Interviewer: The target is a Brucella phage ABA sandwich domain-containing protein: MTLIDRLSKLDGSNRRLDHEMHILFFVPDDKRDTVEWNHFGSYSWSPSPDHVMIDKVPAYTASVDAAIALAERVLPGWVFDNVGQDYEGFPGGYKSFGWTVEMVNGKRVQGQAPTLPMAICIAILRAKEVSHGE

The starting antibody Fv, numbered sequentially along each chain, is: VH: EVKLVESGGGLVQPGGSLKLSCATSGFSISNYEMYWVRQNSEKRLEWVAFILGKSGLTFYADIVKGRFTISRDNAKNTLYLQMSRLKSEDTAMYYCTRYSPKPSPENDGFEVSEDWGQGTLVTVSA VL: DIQMTQTTSSLSASLGDRVTISCRASQDVEDYLNWYQQKPDGTVKLLIFYASNLESGVPSRFSGSGSGTDYSLTISNLEQEDIATYFCQQSDEIPITFGGGTKLEIL

A model of the two together, with the target as the first chain:
Amino acid sequence: MTLIDRLSKLDGSNRRLDHEMHILFFVPDDKRDTVEWNHFGSYSWSPSPDHVMIDKVPAYTASVDAAIALAERVLPGWVFDNVGQDYEGFPGGYKSFGWTVEMVNGKRVQGQAPTLPMAICIAILRAKEVSHGE
Amino acid sequence: EVKLVESGGGLVQPGGSLKLSCATSGFSISNYEMYWVRQNSEKRLEWVAFILGKSGLTFYADIVKGRFTISRDNAKNTLYLQMSRLKSEDTAMYYCTRYSPKPSPENDGFEVSEDWGQGTLVTVSA
Amino acid sequence: DIQMTQTTSSLSASLGDRVTISCRASQDVEDYLNWYQQKPDGTVKLLIFYASNLESGVPSRFSGSGSGTDYSLTISNLEQEDIATYFCQQSDEIPITFGGGTKLEIL
Repeated sequence: MTLIDRLSKLDGSNRRLDHEMHILFFVPDDKRDTVEWNHFGSYSWSPSPDHVMIDKVPAYTASVDAAIALAERVLPGWVFDNVGQDYEGFPGGYKSFGWTVEMVNGKRVQGQAPTLPMAICIAILRAKEVSHGE
Repeated sequence: EVKLVESGGGLVQPGGSLKLSCATSGFSISNYEMYWVRQNSEKRLEWVAFILGKSGLTFYADIVKGRFTISRDNAKNTLYLQMSRLKSEDTAMYYCTRYSPKPSPENDGFEVSEDWGQGTLVTVSA
Repeated sequence: DIQMTQTTSSLSASLGDRVTISCRASQDVEDYLNWYQQKPDGTVKLLIFYASNLESGVPSRFSGSGSGTDYSLTISNLEQEDIATYFCQQSDEIPITFGGGTKLEIL
């Protein structure tokens, strides 16, 4: 299952998915086996055998500020085109509300989730996919 | 079953040295962050040092830098704390711990466990 | 260094009571806040990590809350085995630091 699929199943923030998104954007694919979690809110990874990086993981799925900062950092040239709440499309739950976020940079992507930070995270992940021809 | 057993504590004079051991079983210490924490007679807990599992990178509390060295022998599955130039304020019960984060198998949850030994007492008599 | 303050050093309550233990950090610790239980025999156990998540096997009568600089541990329906000292600990940055502890007694 993709990160998008996993995020789309959730009703709220998830700390494990925060970490996995962070690794996806900030740890090169060939160094991911060097990733090590620690209890002081960070992880380490090794760009070379004699060098270790230590990074903190922001609360992307819980914080609007953290999610926006991620977009600004990893999606240069993308802008938020639409951000809005909606309540449509939920079978049997006419009073459910969700968020829709649209981002554009020549291409357009959409993230939908029960909370704004999660909708932003889904949009970011979709923007990454279309930027790399995925 | 995860076990951590500290040893090597005892009575030592100020300026002396002591080497603590933490014998472990049920896991490979090269895969886990481990650390030493101490508790003084006033029951205050103070982190001393940790070592990362994969990289072996070490970090120290400022009060012990240059005097204490955390190390491990992966083949013996044993963590060490070499203590030098001991002071009366180093008197404490010293605990060895293992930090174990892992994904929950069912719903993208995250589980954390910490395993603590029973401690070994270090007394630095003035 | 981040200072962790538990202003209540001891607390007495009755079986079945609900108690709340407070912890304040000298700066925002971004929910990297843990709670530990130390029994009278000296054994130490992690109860709560990342402010509100229970470690496996911890009874649901324990809960954590708070954000930023202010955090709380709540114990509902106190039981005899809850006699212990409770410590908060921040893990946002090095050095890792603990609160002074709150000793809970049941009368």

Designer: Every structure and outcome here is a computed prediction, not a measurement.

Interviewer: The first step puts phenylalanine in place of heavy Leu57. Does it gain or lose affinity?

Designer: It gains predicted affinity and becomes the reference, the design to build on and beat. In this CDR-H2 position, leucine rests against target Val52, while phenylalanine also reaches Asp50 and His51. The broad ring probably covers that target loop better.

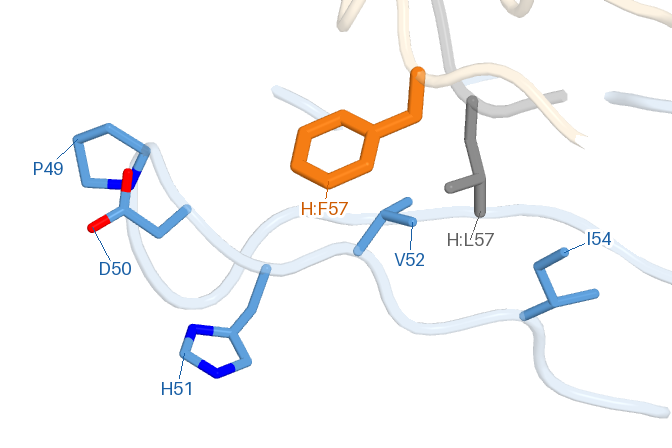
Phenylalanine (orange) in place of heavy Leu57 (gray), with target Asp50, His51 and Val52 (blue). Throughout, dashed lines are the polar contacts of just the one model drawn; the description keeps to bonds found in a majority of the models.

Interviewer: With glutamine in place of heavy Tyr35 and threonine in place of light Ser91, would it lose grip?

Designer: No, its predicted grip stays about the same, and the reference stands. Glutamine only grazes target His39, where tyrosine packs. Threonine loses a backbone hydrogen bond to target Gly41 but lies against Phe40, so the changes may offset each other.

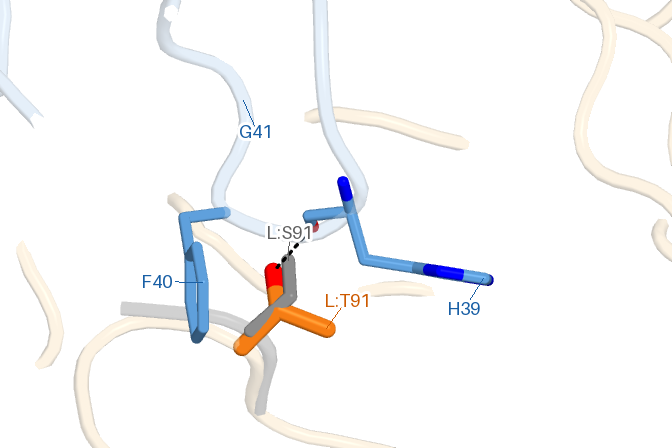
Threonine in place of light Ser91, with target His39, Phe40 and Gly41.

Interviewer: Would tryptophan in place of heavy Phe57 and leucine in place of heavy Asn107 be a step backward?

Designer: Yes, predicted binding worsens. In the reference, Phe57 covers the target's Asp50 loop and Asn107 makes a backbone hydrogen bond to target Asn14. Tryptophan may be too bulky, but the variant has no reliable structure to check.

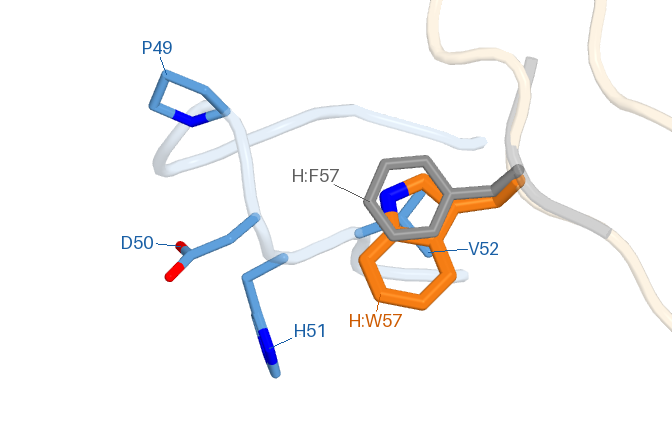
Tryptophan in place of heavy Phe57, with target Pro49 through Val52.

Interviewer: How would you classify the effect of isoleucine in place of heavy Phe57?

Designer: Predicted binding decreases. The new contacts are uncertain, but this edit stands alone, suggesting that a branched hydrophobic side chain cannot match the ring against target Asp50, His51 and Val52.

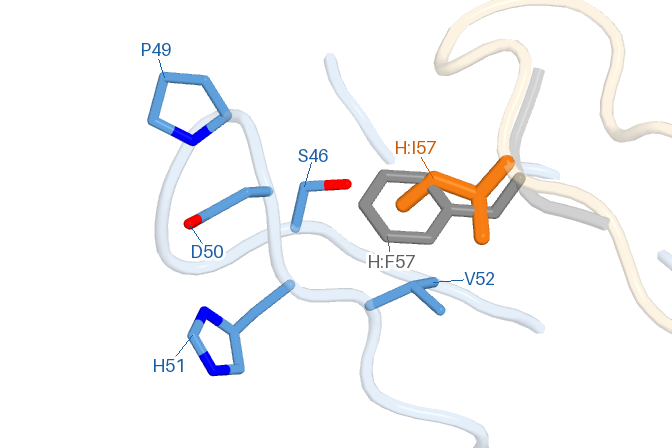
Isoleucine in place of heavy Phe57, with target Asp50, His51 and Val52.

Interviewer: Judge asparagine in place of heavy Phe57 with methionine in place of light Ile94. Does binding drop?

Designer: Yes, it is predicted to drop sharply, with no dependable bound arrangement. Small, polar asparagine probably covers the target loop poorly, and methionine may disturb Ile94's fit against target Phe40.

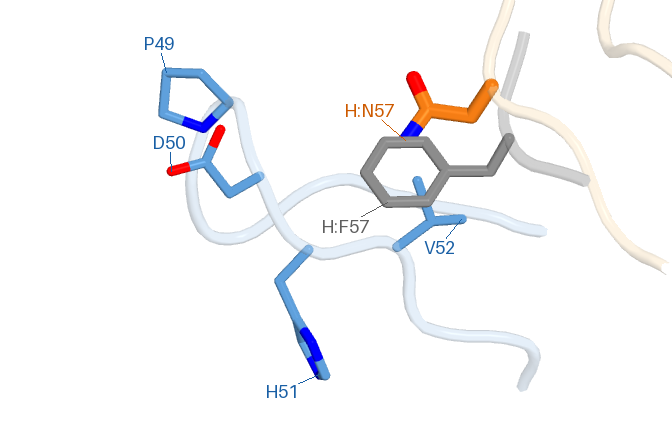
Asparagine in place of heavy Phe57, with target Pro49 through Val52.

Interviewer: Do glutamine in place of heavy Glu33 and leucine in place of heavy Phe57 hurt?

Designer: Yes, they badly hurt predicted binding, and the complex becomes uncertain. Glu33, in CDR-H1, hydrogen-bonds to target His39 in the reference. Leucine merely restores the starting residue, so losing the carboxylate probably adds to the cost of losing the ring.

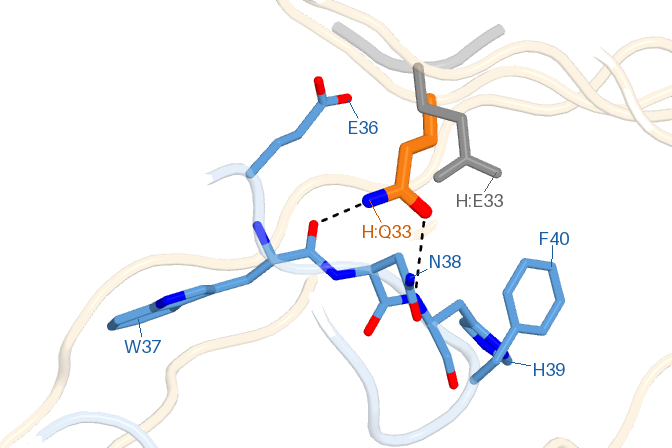
Glutamine in place of heavy Glu33, with target Asn38, His39 and Phe40.

Interviewer: Take glutamate in place of heavy Phe50 and lysine in place of heavy Phe110. Is affinity gained or lost?

Designer: Much of the predicted affinity is lost, and the antibody cannot be placed reliably. Phe50 normally meets target Phe40, and Phe110 lies against target Arg15 and Arg16. Burying an acid beside a ring and bringing lysine near arginines could both be costly.

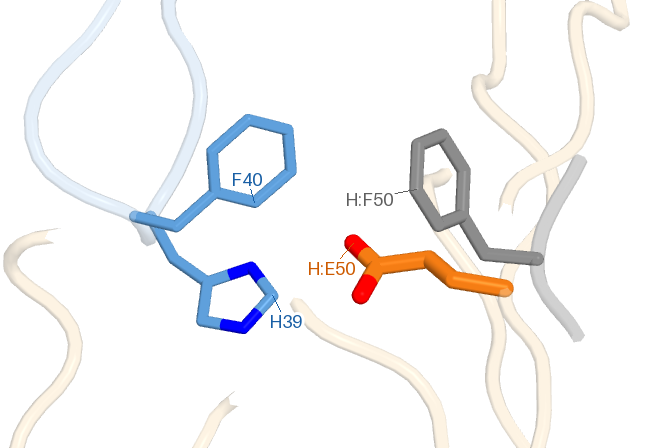
Glutamate in place of heavy Phe50, with target His39 and Phe40.

Interviewer: Would asparagine in place of heavy Glu33 and leucine in place of heavy Phe110 loosen the grip?

Designer: Yes, the modelled grip loosens greatly. Asparagine may be too short to reach target His39, and leucine lacks a flat face for the target arginines. Without a trustworthy structure, both remain guesses.

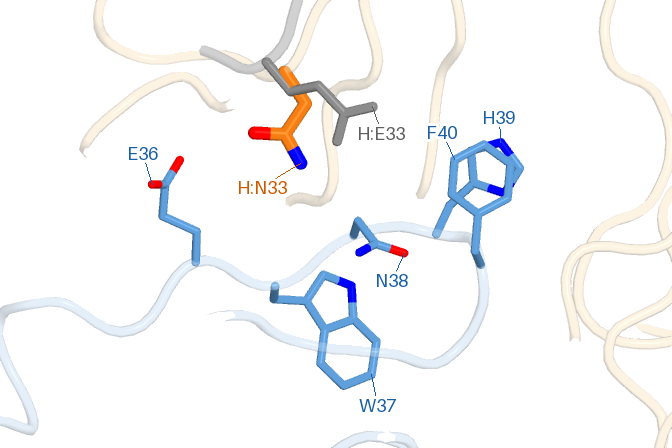
Asparagine in place of heavy Glu33, with target Asn38, His39 and Phe40.

Interviewer: Would alanine in place of light Tyr32 and valine in place of light Ile94 be a setback?

Designer: No, the prediction is more like standing still, so neither is kept. Alanine gives up hydrogen bonds to target Arg15 and Gly41 and only brushes Phe40, while valine preserves isoleucine's packing on that ring. The contacts don't explain why losing tyrosine costs so little.

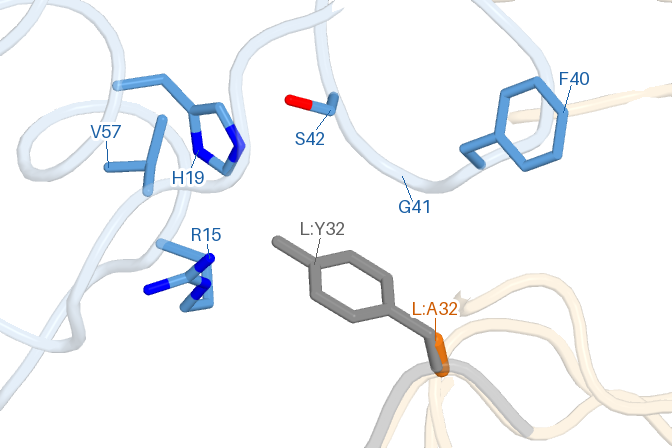
Alanine in place of light Tyr32, with target Arg15, Phe40 and Gly41.

Interviewer: Classify binding with lysine in place of heavy Tyr35 and threonine in place of heavy Phe57.

Designer: Decreased, in the prediction, with the new contacts unclear. The edits remove rings that sit against target His39 and the Asp50 loop. Since glutamine seems tolerated at heavy 35, I suspect the missing phenylalanine or the added charge.

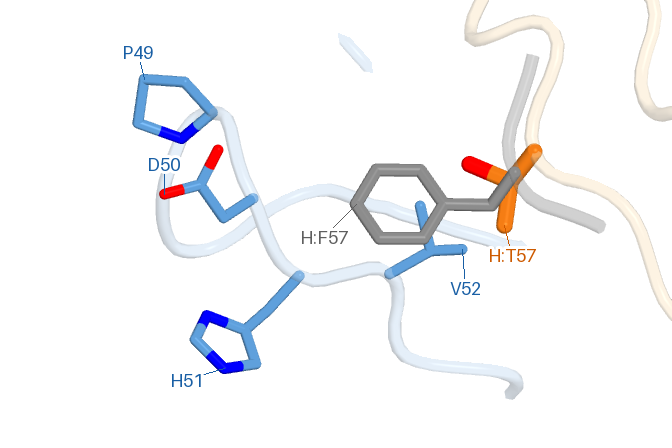
Threonine in place of heavy Phe57, with target Pro49 through Val52.

Interviewer: Does binding drop with threonine in place of heavy Glu33 and leucine in place of light Tyr32?

Designer: Yes, computed binding drops steeply, and no credible complex emerges. The original side chains hydrogen-bond to target His39 and Arg15, respectively. Given the tolerance for alanine at light 32, losing Glu33 is the likelier cause, though it isn't isolated.

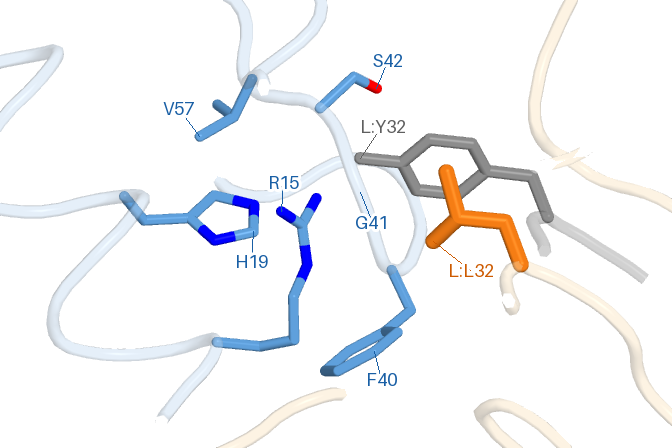
Leucine in place of light Tyr32, with target Arg15, His19 and Gly41.

Interviewer: Do leucine in place of heavy Pro101 and aspartate in place of heavy Ser104 hurt?

Designer: No, they help predicted binding, and both CDR-H3 edits join the reference. Leucine meets target Trp37, as proline does. Serine hardly reaches target Arg16, whereas aspartate makes a backbone hydrogen bond to it, and heavy Asn107 gains one too. The loop may settle better, with an acid suiting the nearby arginine, but neither edit can claim the credit alone.

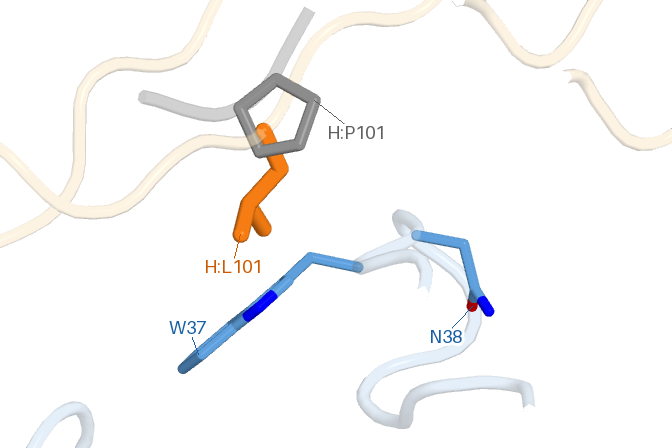
Leucine in place of heavy Pro101, with target Trp37 and Asn38.

Interviewer: With glutamine in place of heavy Pro103 and leucine in place of light Tyr32, does it gain or lose affinity?

Designer: It loses predicted affinity. Glutamine keeps proline's contacts with target Arg16 and Trp37, while leucine loses hydrogen bonds to target Arg15, Gly41 and Val57. Alanine cannot make those bonds either, so leucine's shape or the loss of proline's rigidity may matter more.

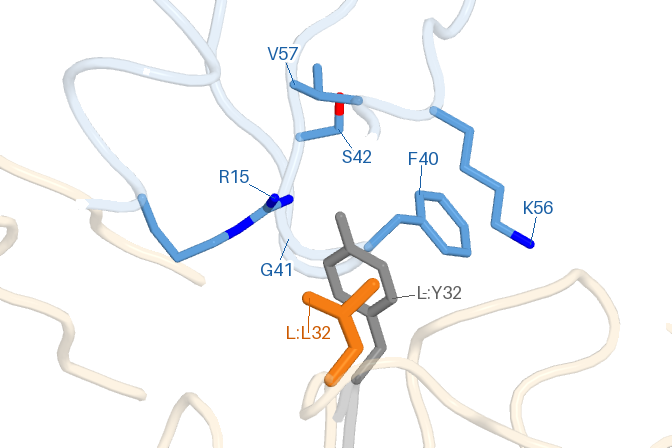
Leucine in place of light Tyr32, with target Arg15, Gly41 and Val57.

Interviewer: Would it lose grip with asparagine in place of both heavy Tyr99 and heavy Pro103?

Designer: Yes, its grip is expected to loosen. Asn99 adds a hydrogen bond to target His39 but gives up tyrosine's packing against Asn38. Heavy Asn103 no longer reaches target Trp37, and heavy Asn107 loses its bond to target Arg16. The new bond apparently cannot repay those losses.

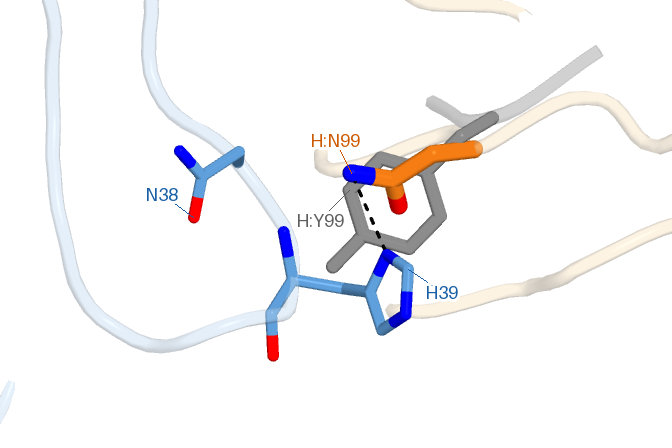
Asparagine in place of heavy Tyr99, with target Asn38 and His39.

Interviewer: Would alanine in place of heavy Gly53 and tyrosine in place of light Asp92 be a step backward?

Designer: No, a predicted step forward, and this becomes the reference. Alanine keeps glycine's backbone hydrogen bond to target Glu36, and heavy Ser55 gains one. Tyrosine trades a salt bridge with target Lys56 for packing against it. Alanine may steady CDR-H2 and the ring may suit lysine's hydrocarbon stem, but their shares are unknown.

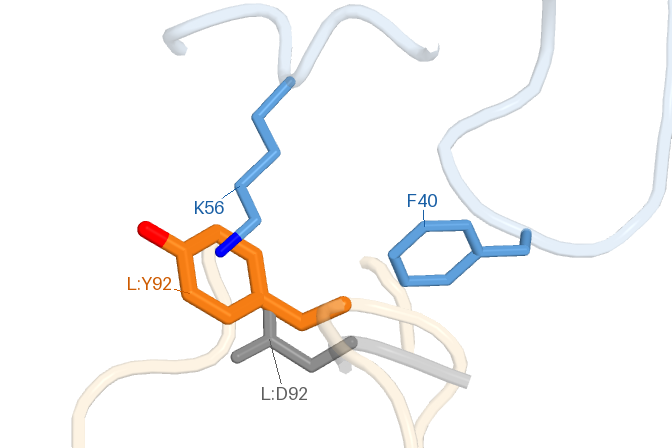
Tyrosine in place of light Asp92, with target Phe40 and Lys56.

Interviewer: Classify the effect of threonine in place of heavy Ser55 and leucine in place of heavy Phe57.

Designer: Modelled binding decreases. Threonine retains the backbone bond to target Glu36, but leucine touches only Val52 of the target loop. Uncovering target Asp50 and His51 is the probable cost.

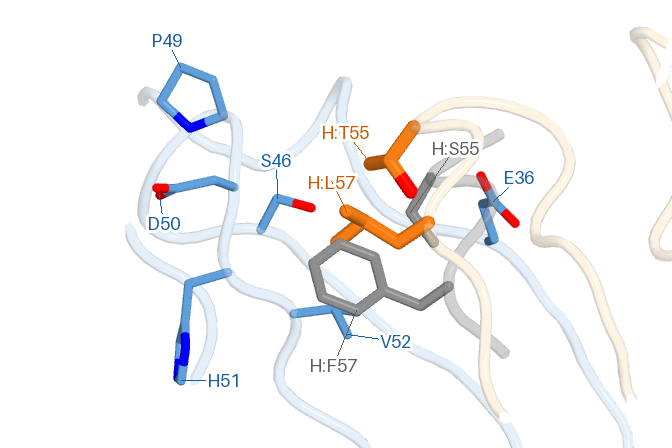
Leucine in place of heavy Phe57 and threonine in place of heavy Ser55, with target Glu36, Asp50, His51 and Val52.

Interviewer: Judge glycine in place of heavy Ser55 with tyrosine in place of heavy Phe59. Does binding drop?

Designer: Yes, predicted binding drops. Tyrosine loses phenylalanine's contact with target Ile54. Heavy positions 53 to 55 lose their backbone bonds to target Glu36, although heavy Lys54 gains a salt bridge to it. Glycine may leave the loop too flexible, or tyrosine's hydroxyl may fit poorly.

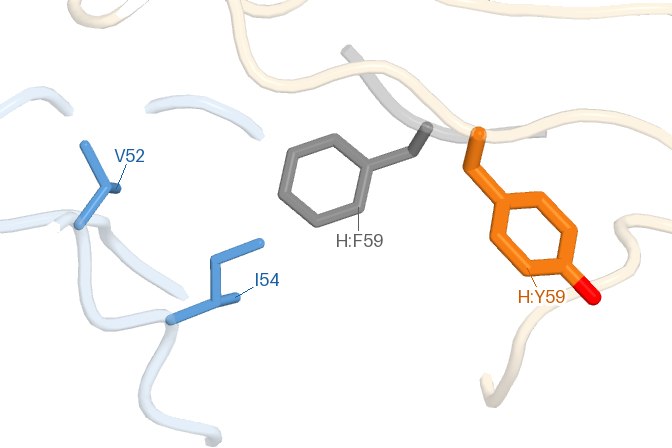
Tyrosine in place of heavy Phe59, with target Val52 and Ile54.

Interviewer: Which design is best overall?

Designer: The one carrying heavy Ala53, Phe57, Leu101 and Asp104 with light Tyr92. It is predicted to bind far better than the start, with moderate confidence in its interface: VH: EVKLVESGGGLVQPGGSLKLSCATSGFSISNYEMYWVRQNSEKRLEWVAFILAKSGFTFYADIVKGRFTISRDNAKNTLYLQMSRLKSEDTAMYYCTRYSLKPDPENDGFEVSEDWGQGTLVTVSA VL: DIQMTQTTSSLSASLGDRVTISCRASQDVEDYLNWYQQKPDGTVKLLIFYASNLESGVPSRFSGSGSGTDYSLTISNLEQEDIATYFCQQSYEIPITFGGGTKLEIL

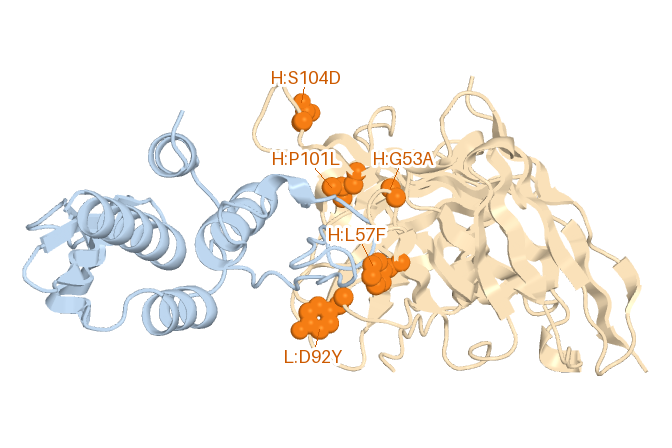
The final complex, with the target pale blue, the antibody pale orange and side chains that differ from the start as orange spheres.

Interviewer: What does this target want from a binder?

Designer: The predictions favor surrounding target His39 and Phe40 with glutamate at heavy 33, rings at heavy 50 and 99, and branched hydrophobic residues at light 94 and 96. The clearest preference is phenylalanine at heavy 57, against target Asp50, His51 and Val52.

On evidence from paired edits, they also favor heavy Leu101, Pro103, Asp104 and Phe110 around target Arg16 and Trp37, heavy Ala53 and Ser55 offering backbone bonds to target Glu36, heavy Phe59 on target Ile54, and light Tyr92 on target Lys56.

They argue against replacing heavy Glu33 or Phe57, putting charges where rings pack, and making the heavy loops more flexible. Heavy 35 and light 32 appear more forgiving, though only with some replacements.